Designing an antibody against a Knr4/Smi1-like domain-containing protein

This site on a Knr4/Smi1-like domain-containing protein mixes many acidic side chains with exposed hydrophobic ones and an arginine. A binder must cover the greasy surface while giving nearby charges suitable partners. All structures and binding outcomes here are computed, not measured.

Target: MEDVIEKLRELNEPVPVPLELPEEELLVEIEEELLIGIPAEFREFLLLVSDVVYGRLEPVTVTDPHSHTYLPEVAATAWDLGVPRELIPLCEDDGSYYCVAEDGEVVLWADGDLTDESWDSVWVWARDVWLES

Starting antibody Fv, the initial lead: VH: QVQLQESGPGLVKPSETLSLTCTVSGGSISSSITLYTWIRQSPGKGLEWIGHIINDGRTRYNPSLKSRLTISIDTSKTQFSLKLSSVTAADTAIYYCVRLIAPTFEEIWGQGTMVTVSS VL: DIQMTQSPSSLSASVGDRVTITCQASQDVRFRLNWYQQKPGKAPKLLIYDASRLQTGVPSRFSGSGSGTDFTFTISSLQPEDIATYFCQHLTMKLSAFGGGTKVEIK

In silico complex, binder last:
């Protein structure tokens, strides 16, 4: 976990208007709007690295309602396309969705269905997928 | 199979407290966010959300009723309750209890119970 | 305070007709809108949640669409058993509000 966080902080790309990290209260508001609880490791991810810009992938963010990465809007789109309601989108990728399950596992939804691919946590996904993008 | 049943007095005098209990029978073992809700229905107002209690203890009340309203849950008895104080004829309605397991949208309603406020 | 304005308040249609009911929120509610059917003497039954998702066991002739403030509920081919009152609902963990209802009759 700490190794992934350090690497993301080092690789964070400068942008004209930097993203901001949320506070816990904002995550509670997101949960209340979406009627779903954010799993513990995903909360940590959002609190610690959701302001990072790196590589090709753009994981969800929670601080700018107008961003294309804004979690409530990404979730609305994913669920409308058929992603199971109990899965929270972590990252959209070319019409596919990496999603976080209630137990913290990350799964991939692609081509209208869940694939066999999974990662034990968002941190494993960040190490093996995001950082390798 | 999960079932919800409302219970309580069908007649309440004006200015007194309306008290209802919803008994949840049949099991859900989900740790998911669950809303335990009271809704009423009257000819003058249609369906009206009264409020709910979430399985983490948070309560949310309709602002128009908030000053008179208490919703509580007793997880050991799988029951949640409604108390509405200082009732008037405007509180005459059918009262429903509802349980929603929010992430999967598994929603169950009770049959409803008629409460009349009259002297 | 969020108010849901539902139209029309009543309608009559023939079997096989397409029926459309609208619901307008006083504020942006994104996709947080549900549709219910209530038959006389019964509790409301959830048909559609998250604006467009069909509840398990609900016939495919029912559908919903919209986001933000304007929502539509459609019965593609009205059946005799669809005689009921239909309600929209906005629901979050903080609050809920219902529309005034639409009574649907067969003519």
């Amino acid at each position: 976990m700490e190794d992934v966080i350090e690497k993301l902080r080092e690789l964070n790309e400068p942008v004209p208007v930097p993203l901001e990290l949320p506070e816990e209260e904002l995550l509670v508001e997101i949960e209340e709007e979406l009627l779903i609880g954010i799993p513990a490791e995903f909360r940590e991810f959002l609190l610690l690295v959701s302001d990072v810009v790196y590589g090709r992938l753009e994981p969800v963010t929670v601080t700018d309602p107008h961003s294309h990465t804004y979690l409530p809007e990404v979730a609305a789109t994913a669920w409308d396309l058929g992603v199971p309601r109990e899965l929270i989108p972590l990252c959209e990728d070319d019409g596919s969705y990496y999603c976080v399950a209630e137990d913290g596992e990350v799964v991939l939804w692609a081509d209208g269905d869940l694939t066999d691919e999974s990662w034990d946590s968002v941190w494993v996904w960040a190490r093996d997928v995001w950082l390798e993008s | 199979q999960v079932q919800l049943q409302e219970s309580g007095p069908g007649l309440v005098k004006p200015s007194e407290t309306l008290s209802l209990t919803c008994t949840v029978s049949g099991g859900s073992i989900s740790s998911s966010i669950t809303l335990y809700t009271w809704i009423r229905q009257s000819p003058g107002k249609g369906l009206e959300w009264i409020g709910h209690i979430i399985n983490d203890g948070r309560t949310r009340y309709n602002p128009s009723l908030k000053s008179r309203l208490t919703i509580s849950i007793d997880t050991s008895k799988t029951q949640f309750s409604l108390k509405l104080s200082s009732v008037t004829a405007a509180d005459t309605a059918i009262y429903y209890c509802v349980r929603l397991i929010a992430p999967t949208f598994e929603e169950i309603w009770g049959q409803g119970t008629m409460v009349t406020v009259s002297s | 305070d969020i108010q849901m304005t539902q139209s029309p308040s009543s309608l009559s249609a023939s079997v096989g007709d397409r029926v459309t009911i609208t619901c307008q929120a006083s504020q942006d509610v994104r996709f947080r809108l549900n549709w219910y059917q209530q038959k006389p003497g019964k509790a409301p039954k959830l048909l559609i949640y998250d604006a467009s998702r069909l509840q398990t066991g609900v016939p495919s002739r029912f559908s919903g669409s919209g986001s933000g403030t304007d929502f539509t509920f459609t019965i593609s081919s009205l059946q005799p058993e669809d005689i009921a009152t239909y309600f929209c609902q906005h629901l979050t963990m903080k609050l809920s509000a219902f529309g005034g209802g639409t009574k649907v009759e067969i003519k």

Residues are numbered sequentially along each chain.

How does the starting design respond to heavy-chain P103I with light-chain R30I and S52L?

Result: The candidate ranks far lower. Light-chain Ile30 cannot make arginine's salt bridges to target Glu33 and Glu73, and Leu52 rests against target Asp80 where serine hydrogen-bonded. Heavy-chain Ile103 leaves target Ile36 to lie against Glu86 and Glu102. Hydrocarbon beside acids is a plausible cost.

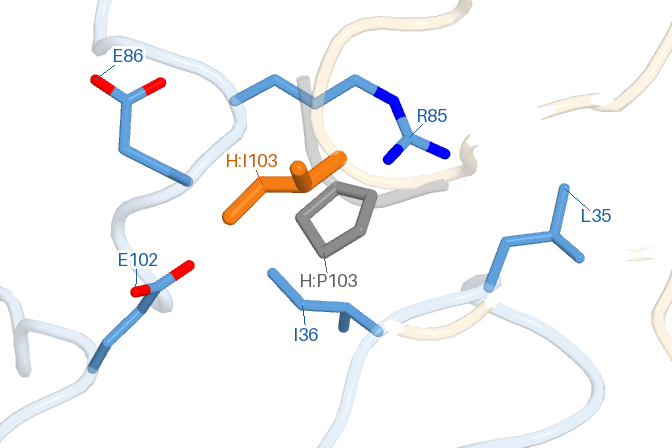
Heavy-chain P103I near target Ile36, Glu86 and Glu102, with the old side chain gray, the new orange and target residues blue. Each close-up shows one of several predicted models, with close polar atoms joined by dashes; a bond that most other predictions lack is treated as absent in the text.

What about heavy-chain A102G and P103R with light-chain R30S?

Result: This candidate comes out behind in the prediction. Heavy-chain Arg103 adds a salt bridge to target Glu102, and Gly102 trades alanine's contact with target Leu35 for a backbone hydrogen bond to Arg85. Light-chain Ser30 offers target Glu73 only a hydrogen bond. The lost packing and salt bridges may outweigh the gains.

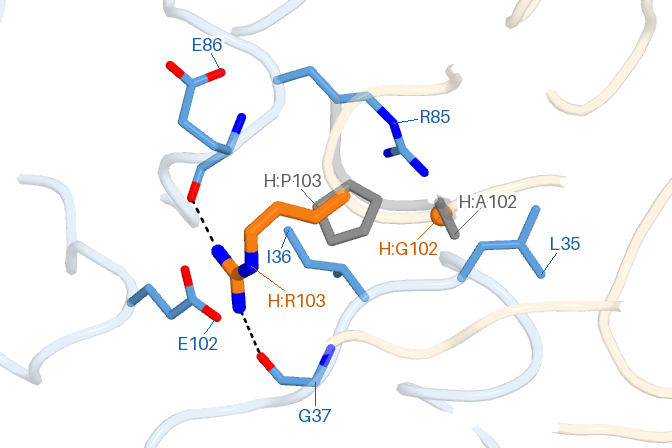
Heavy-chain P103R and A102G near target Leu35, Arg85 and Glu102.

What follows from heavy-chain R58G with light-chain R53Q and K94N?

Result: The candidate ranks higher and becomes the current lead. Heavy-chain Gly58 gives up a salt bridge to target Glu32, and light-chain Asn94 replaces another with a hydrogen bond. Light-chain Gln53 bonds to target Asp80 instead of the Val83 backbone. Since heavy-chain Arg60 still pairs with Glu32, the other positive charges may have been surplus.

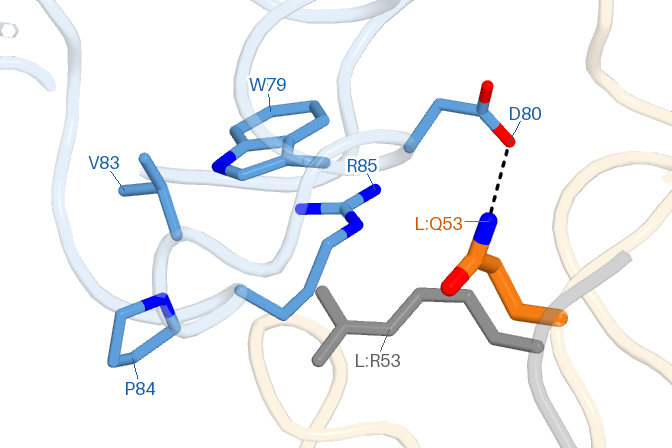
Light-chain R53Q near target Asp80, Val83 and Arg85.

How does this lead fare with heavy-chain S32I and light-chain T92L and N94M?

Result: Predicted binding is greatly diminished. Heavy-chain Ile32 loses serine's hydrogen bonds to target Glu102. Light-chain Met94 lies against target Glu32 and Leu35 without asparagine's hydrogen bond, while Leu92, like the threonine before it, only grazes the target. The added hydrophobic surface apparently fails to repay the polar losses.

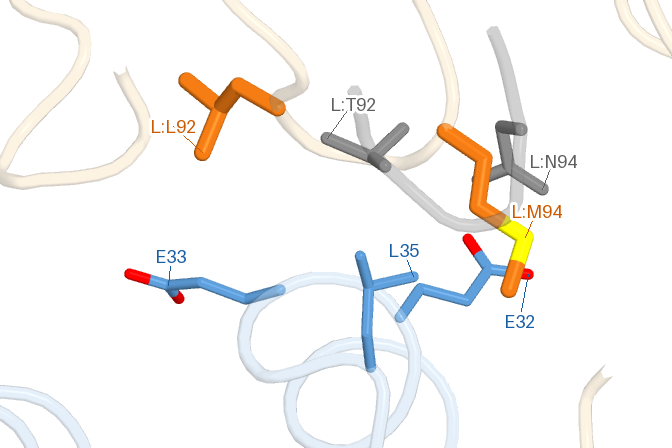
Light-chain N94M and T92L near target Glu32, Glu33 and Leu35.

Where do heavy-chain S31E and light-chain R30S and L91P leave the design?

Result: It ranks far lower, with no reliable placement on the target, so explanations rest on the lead's contacts. Heavy-chain Glu31 would put negative charge where serine bonded to target Glu102. Light-chain Ser30 removes salt bridges, and Pro91 could distort the loop that meets target Leu35.

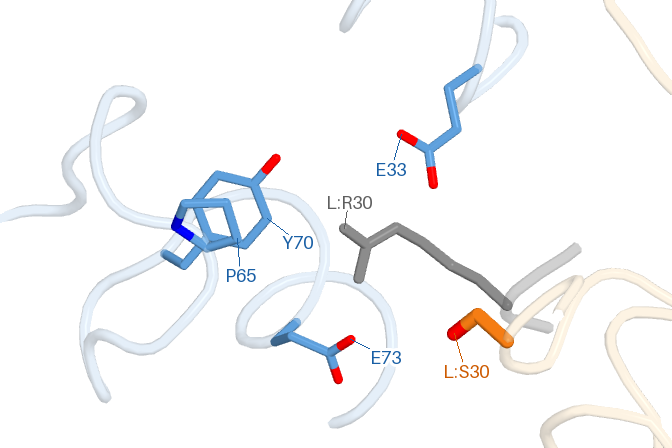
Light-chain R30S, overlaid on the earlier design's pose, near target Glu33 and Glu73.

What is the effect of heavy-chain R60L and T104I with light-chain T92N?

Result: The candidate falls far behind in the prediction, and its binding position is uncertain. Heavy-chain Leu60 removes the remaining salt bridge to target Glu32, and Ile104 replaces a polar neighbor of target Glu86 with hydrocarbon. Either could hurt; light-chain Thr92 had little contact to lose.

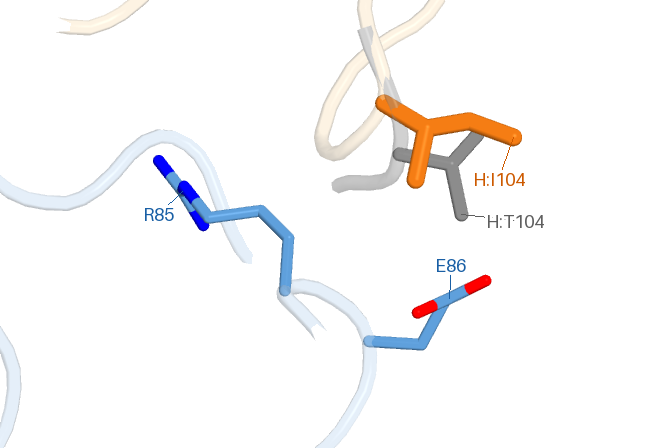
Heavy-chain T104I near target Arg85 and Glu86.

How do heavy-chain R60N and light-chain R30Q and L91Y compare?

Result: They too rank far lower. Heavy-chain Asn60 no longer engages target Glu32, and light-chain Gln30 exchanges its salt bridges for a hydrogen bond to target Glu73. Light-chain Tyr91 still meets target Leu35. Neutral amides seem poor substitutes for these arginines.

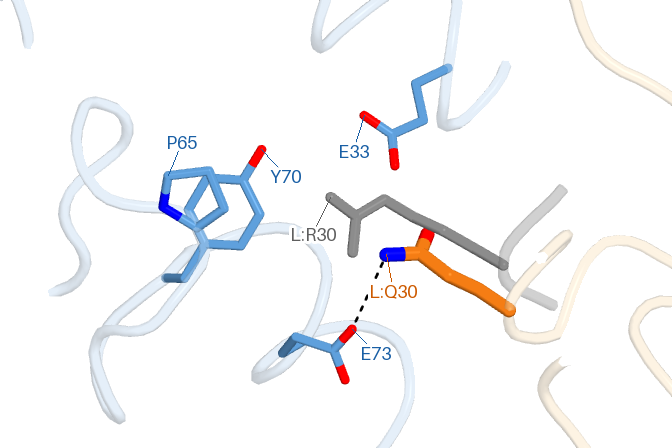
Light-chain R30Q near target Glu33 and Glu73.

What happens with heavy-chain R60Q and A102F plus light-chain F31L?

Result: Binding is predicted to diminish sharply, and no dependable pose emerges. Heavy-chain Gln60 lacks the charge for target Glu32, and Phe102 may crowd target Leu35 where alanine fitted. Light-chain Leu31 lacks the ring that covered target Leu34, Ala76 and Trp79.

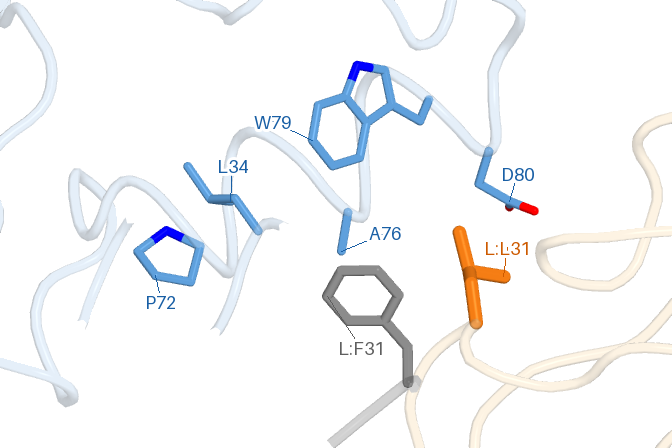
Light-chain F31L near target Leu34, Ala76 and Trp79.

What do light-chain R32W, S52Y and M93K do?

Result: The candidate ranks far lower, and the antibody shifts on the target. Light-chain Trp32 loses arginine's bond to the target Glu33 backbone and only brushes Leu34. Light-chain Tyr52 abandons target Asp80, and Lys93 loses methionine's packing and backbone bond with target Glu32. The bulky rings may force the shift.

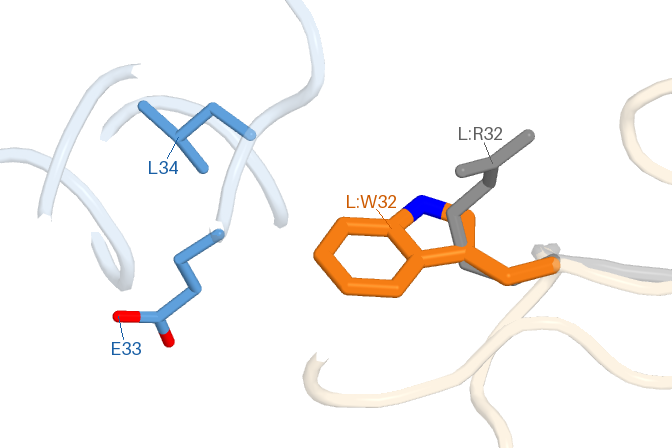
Light-chain R32W near target Glu33 and Leu34, with the old binder overlaid on the new pose.

How does the lead take heavy-chain I33F and L35R with light-chain S52G?

Result: It comes out far behind in the prediction, without a trustworthy pose. Heavy-chain Phe33 may be too large where isoleucine met target Ile36, and Arg35 would bring charge toward target Leu35, which leucine lightly touched. Light-chain Gly52 has no hydroxyl for target Asp80.

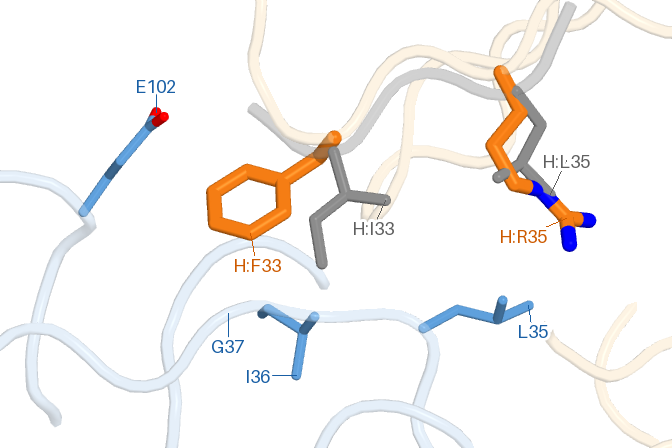
Heavy-chain I33F and L35R, overlaid on the earlier design's pose, near target Leu35 and Ile36.

What comes of heavy-chain P103N with light-chain F31V and R32K?

Result: This candidate ranks lower, although heavy-chain Asn103 gains hydrogen bonds to the target backbone at Gly37 and Glu86. Light-chain Val31 keeps target Ala76 but loses Leu34 and Trp79, a likely cost. Light-chain Lys32 moves its hydrogen bond from the target Glu33 backbone to Leu34 and retains positive charge near target Arg85.

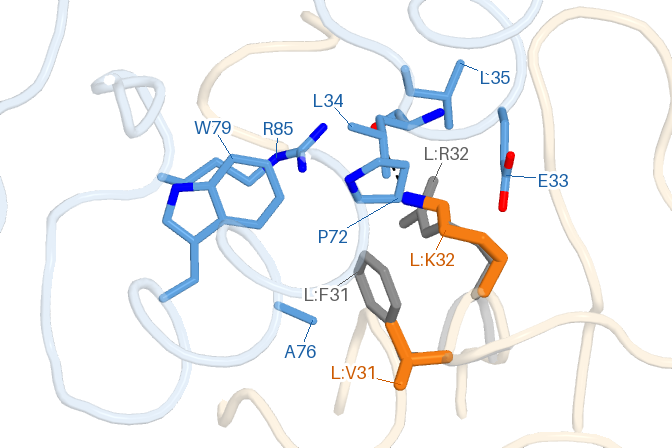
Light-chain R32K and F31V near target Leu34, Ala76, Trp79 and Arg85.

What if heavy-chain L35R accompanies light-chain F31V and L91I?

Result: Predicted binding drops steeply, and the pose is unresolved. Heavy-chain Arg35 and the differently branched light-chain Ile91 may both disturb packing around target Leu35, while light-chain Val31 again shrinks the cover over target Leu34 and Trp79.

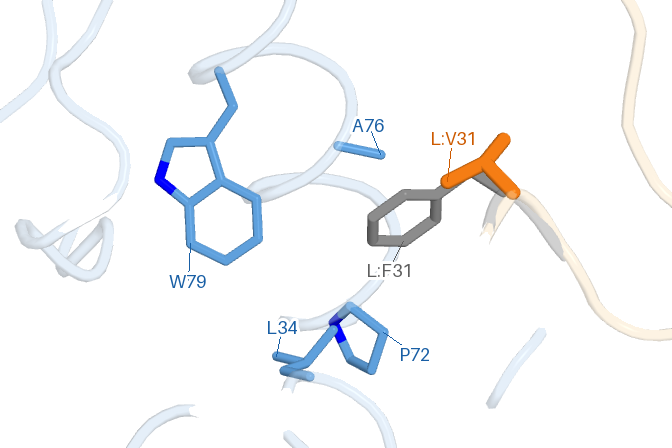
Light-chain F31V, overlaid on the earlier design's pose, near target Leu34, Ala76 and Trp79.

How do heavy-chain P103S and light-chain R32V and Q53N perform?

Result: They are predicted to boost binding, and this becomes the current lead. Heavy-chain Ser103 gives up target Ile36 but hydrogen-bonds to target Glu86, backbone to backbone, which proline's nitrogen cannot do. Light-chain Val32 makes little contact, yet removes a charge near target Arg85 without tryptophan's bulk, plausibly easing repulsion. Light-chain Asn53 switches from target Asp80 to the Trp79 backbone, and Arg30 gains target Tyr70. No single mutation can be credited.

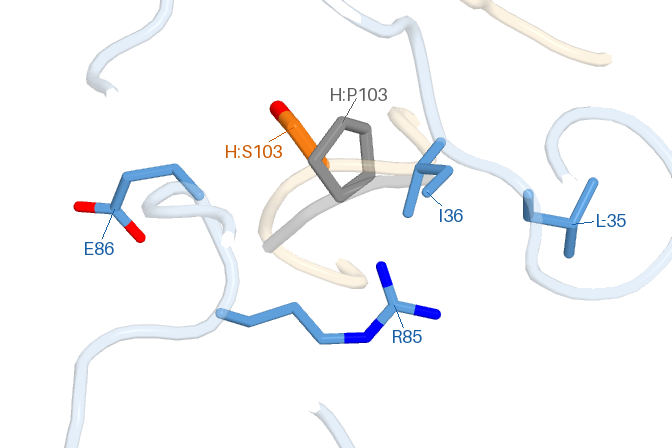
Heavy-chain P103S near target Ile36, Arg85 and Glu86.

What do heavy-chain S103N and light-chain F31M and L91V do to this lead?

Result: The candidate ranks lower and is set aside. Heavy-chain Asn103 keeps the bond to target Glu86 and adds others to Gly37 and Arg85. Light-chain Met31 and Val91 retain their predecessors' partners, though Arg30 loses its packing against target Tyr70. The contacts do not clearly explain the decline.

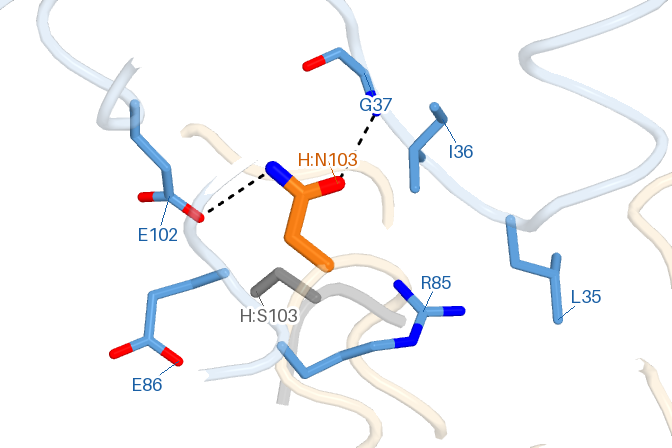
Heavy-chain S103N near target Gly37, Arg85 and Glu86.

The best design carries heavy-chain R58G and P103S with light-chain R32V, R53N and K94N. It ranks far higher than the start, with a confidently modelled interface.

Final design: VH: QVQLQESGPGLVKPSETLSLTCTVSGGSISSSITLYTWIRQSPGKGLEWIGHIINDGGTRYNPSLKSRLTISIDTSKTQFSLKLSSVTAADTAIYYCVRLIASTFEEIWGQGTMVTVSS VL: DIQMTQSPSSLSASVGDRVTITCQASQDVRFVLNWYQQKPGKAPKLLIYDASNLQTGVPSRFSGSGSGTDFTFTISSLQPEDIATYFCQHLTMNLSAFGGGTKVEIK

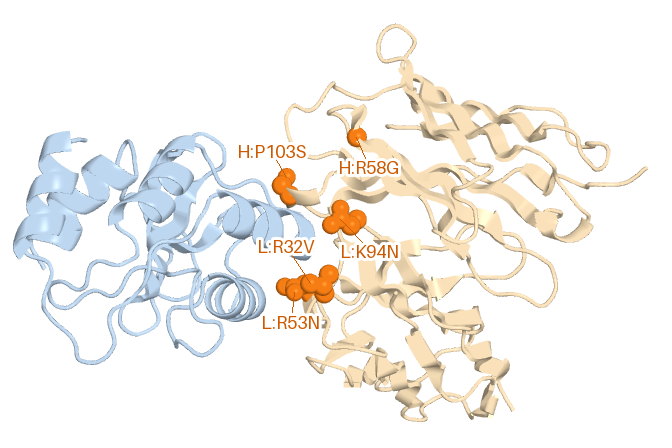
The final complex, with the target pale blue, the binder pale orange and side chains that differ from the start as orange spheres.

What does this target want? Mutations came in groups, so individual preferences are inferences. The predictions favor hydrophobic side chains around target Leu35, from heavy-chain Leu35 and Ala102 and light-chain Leu91 and Met93. Heavy-chain Ile33 covers target Ile36, and the ring of light-chain Phe31 spans target Leu34, Ala76 and Trp79.

They also favor selective charges: heavy-chain Arg60 for target Glu32, light-chain Arg30 for target Glu73, and light-chain Asp50 for target Arg85. Small polar residues complete the interface, with heavy-chain Ser103 at target Glu86 and light-chain Ser52, Asn53 and Asn94 at target Asp80, Trp79 and Glu32, respectively.

The predictions disfavor removing those arginines, replacing polar partners of the acids with hydrocarbon, adding bulk or charge around target Leu35, and keeping positive charge beside target Arg85. Extra hydrogen bonds or salt bridges do not by themselves secure a higher rank.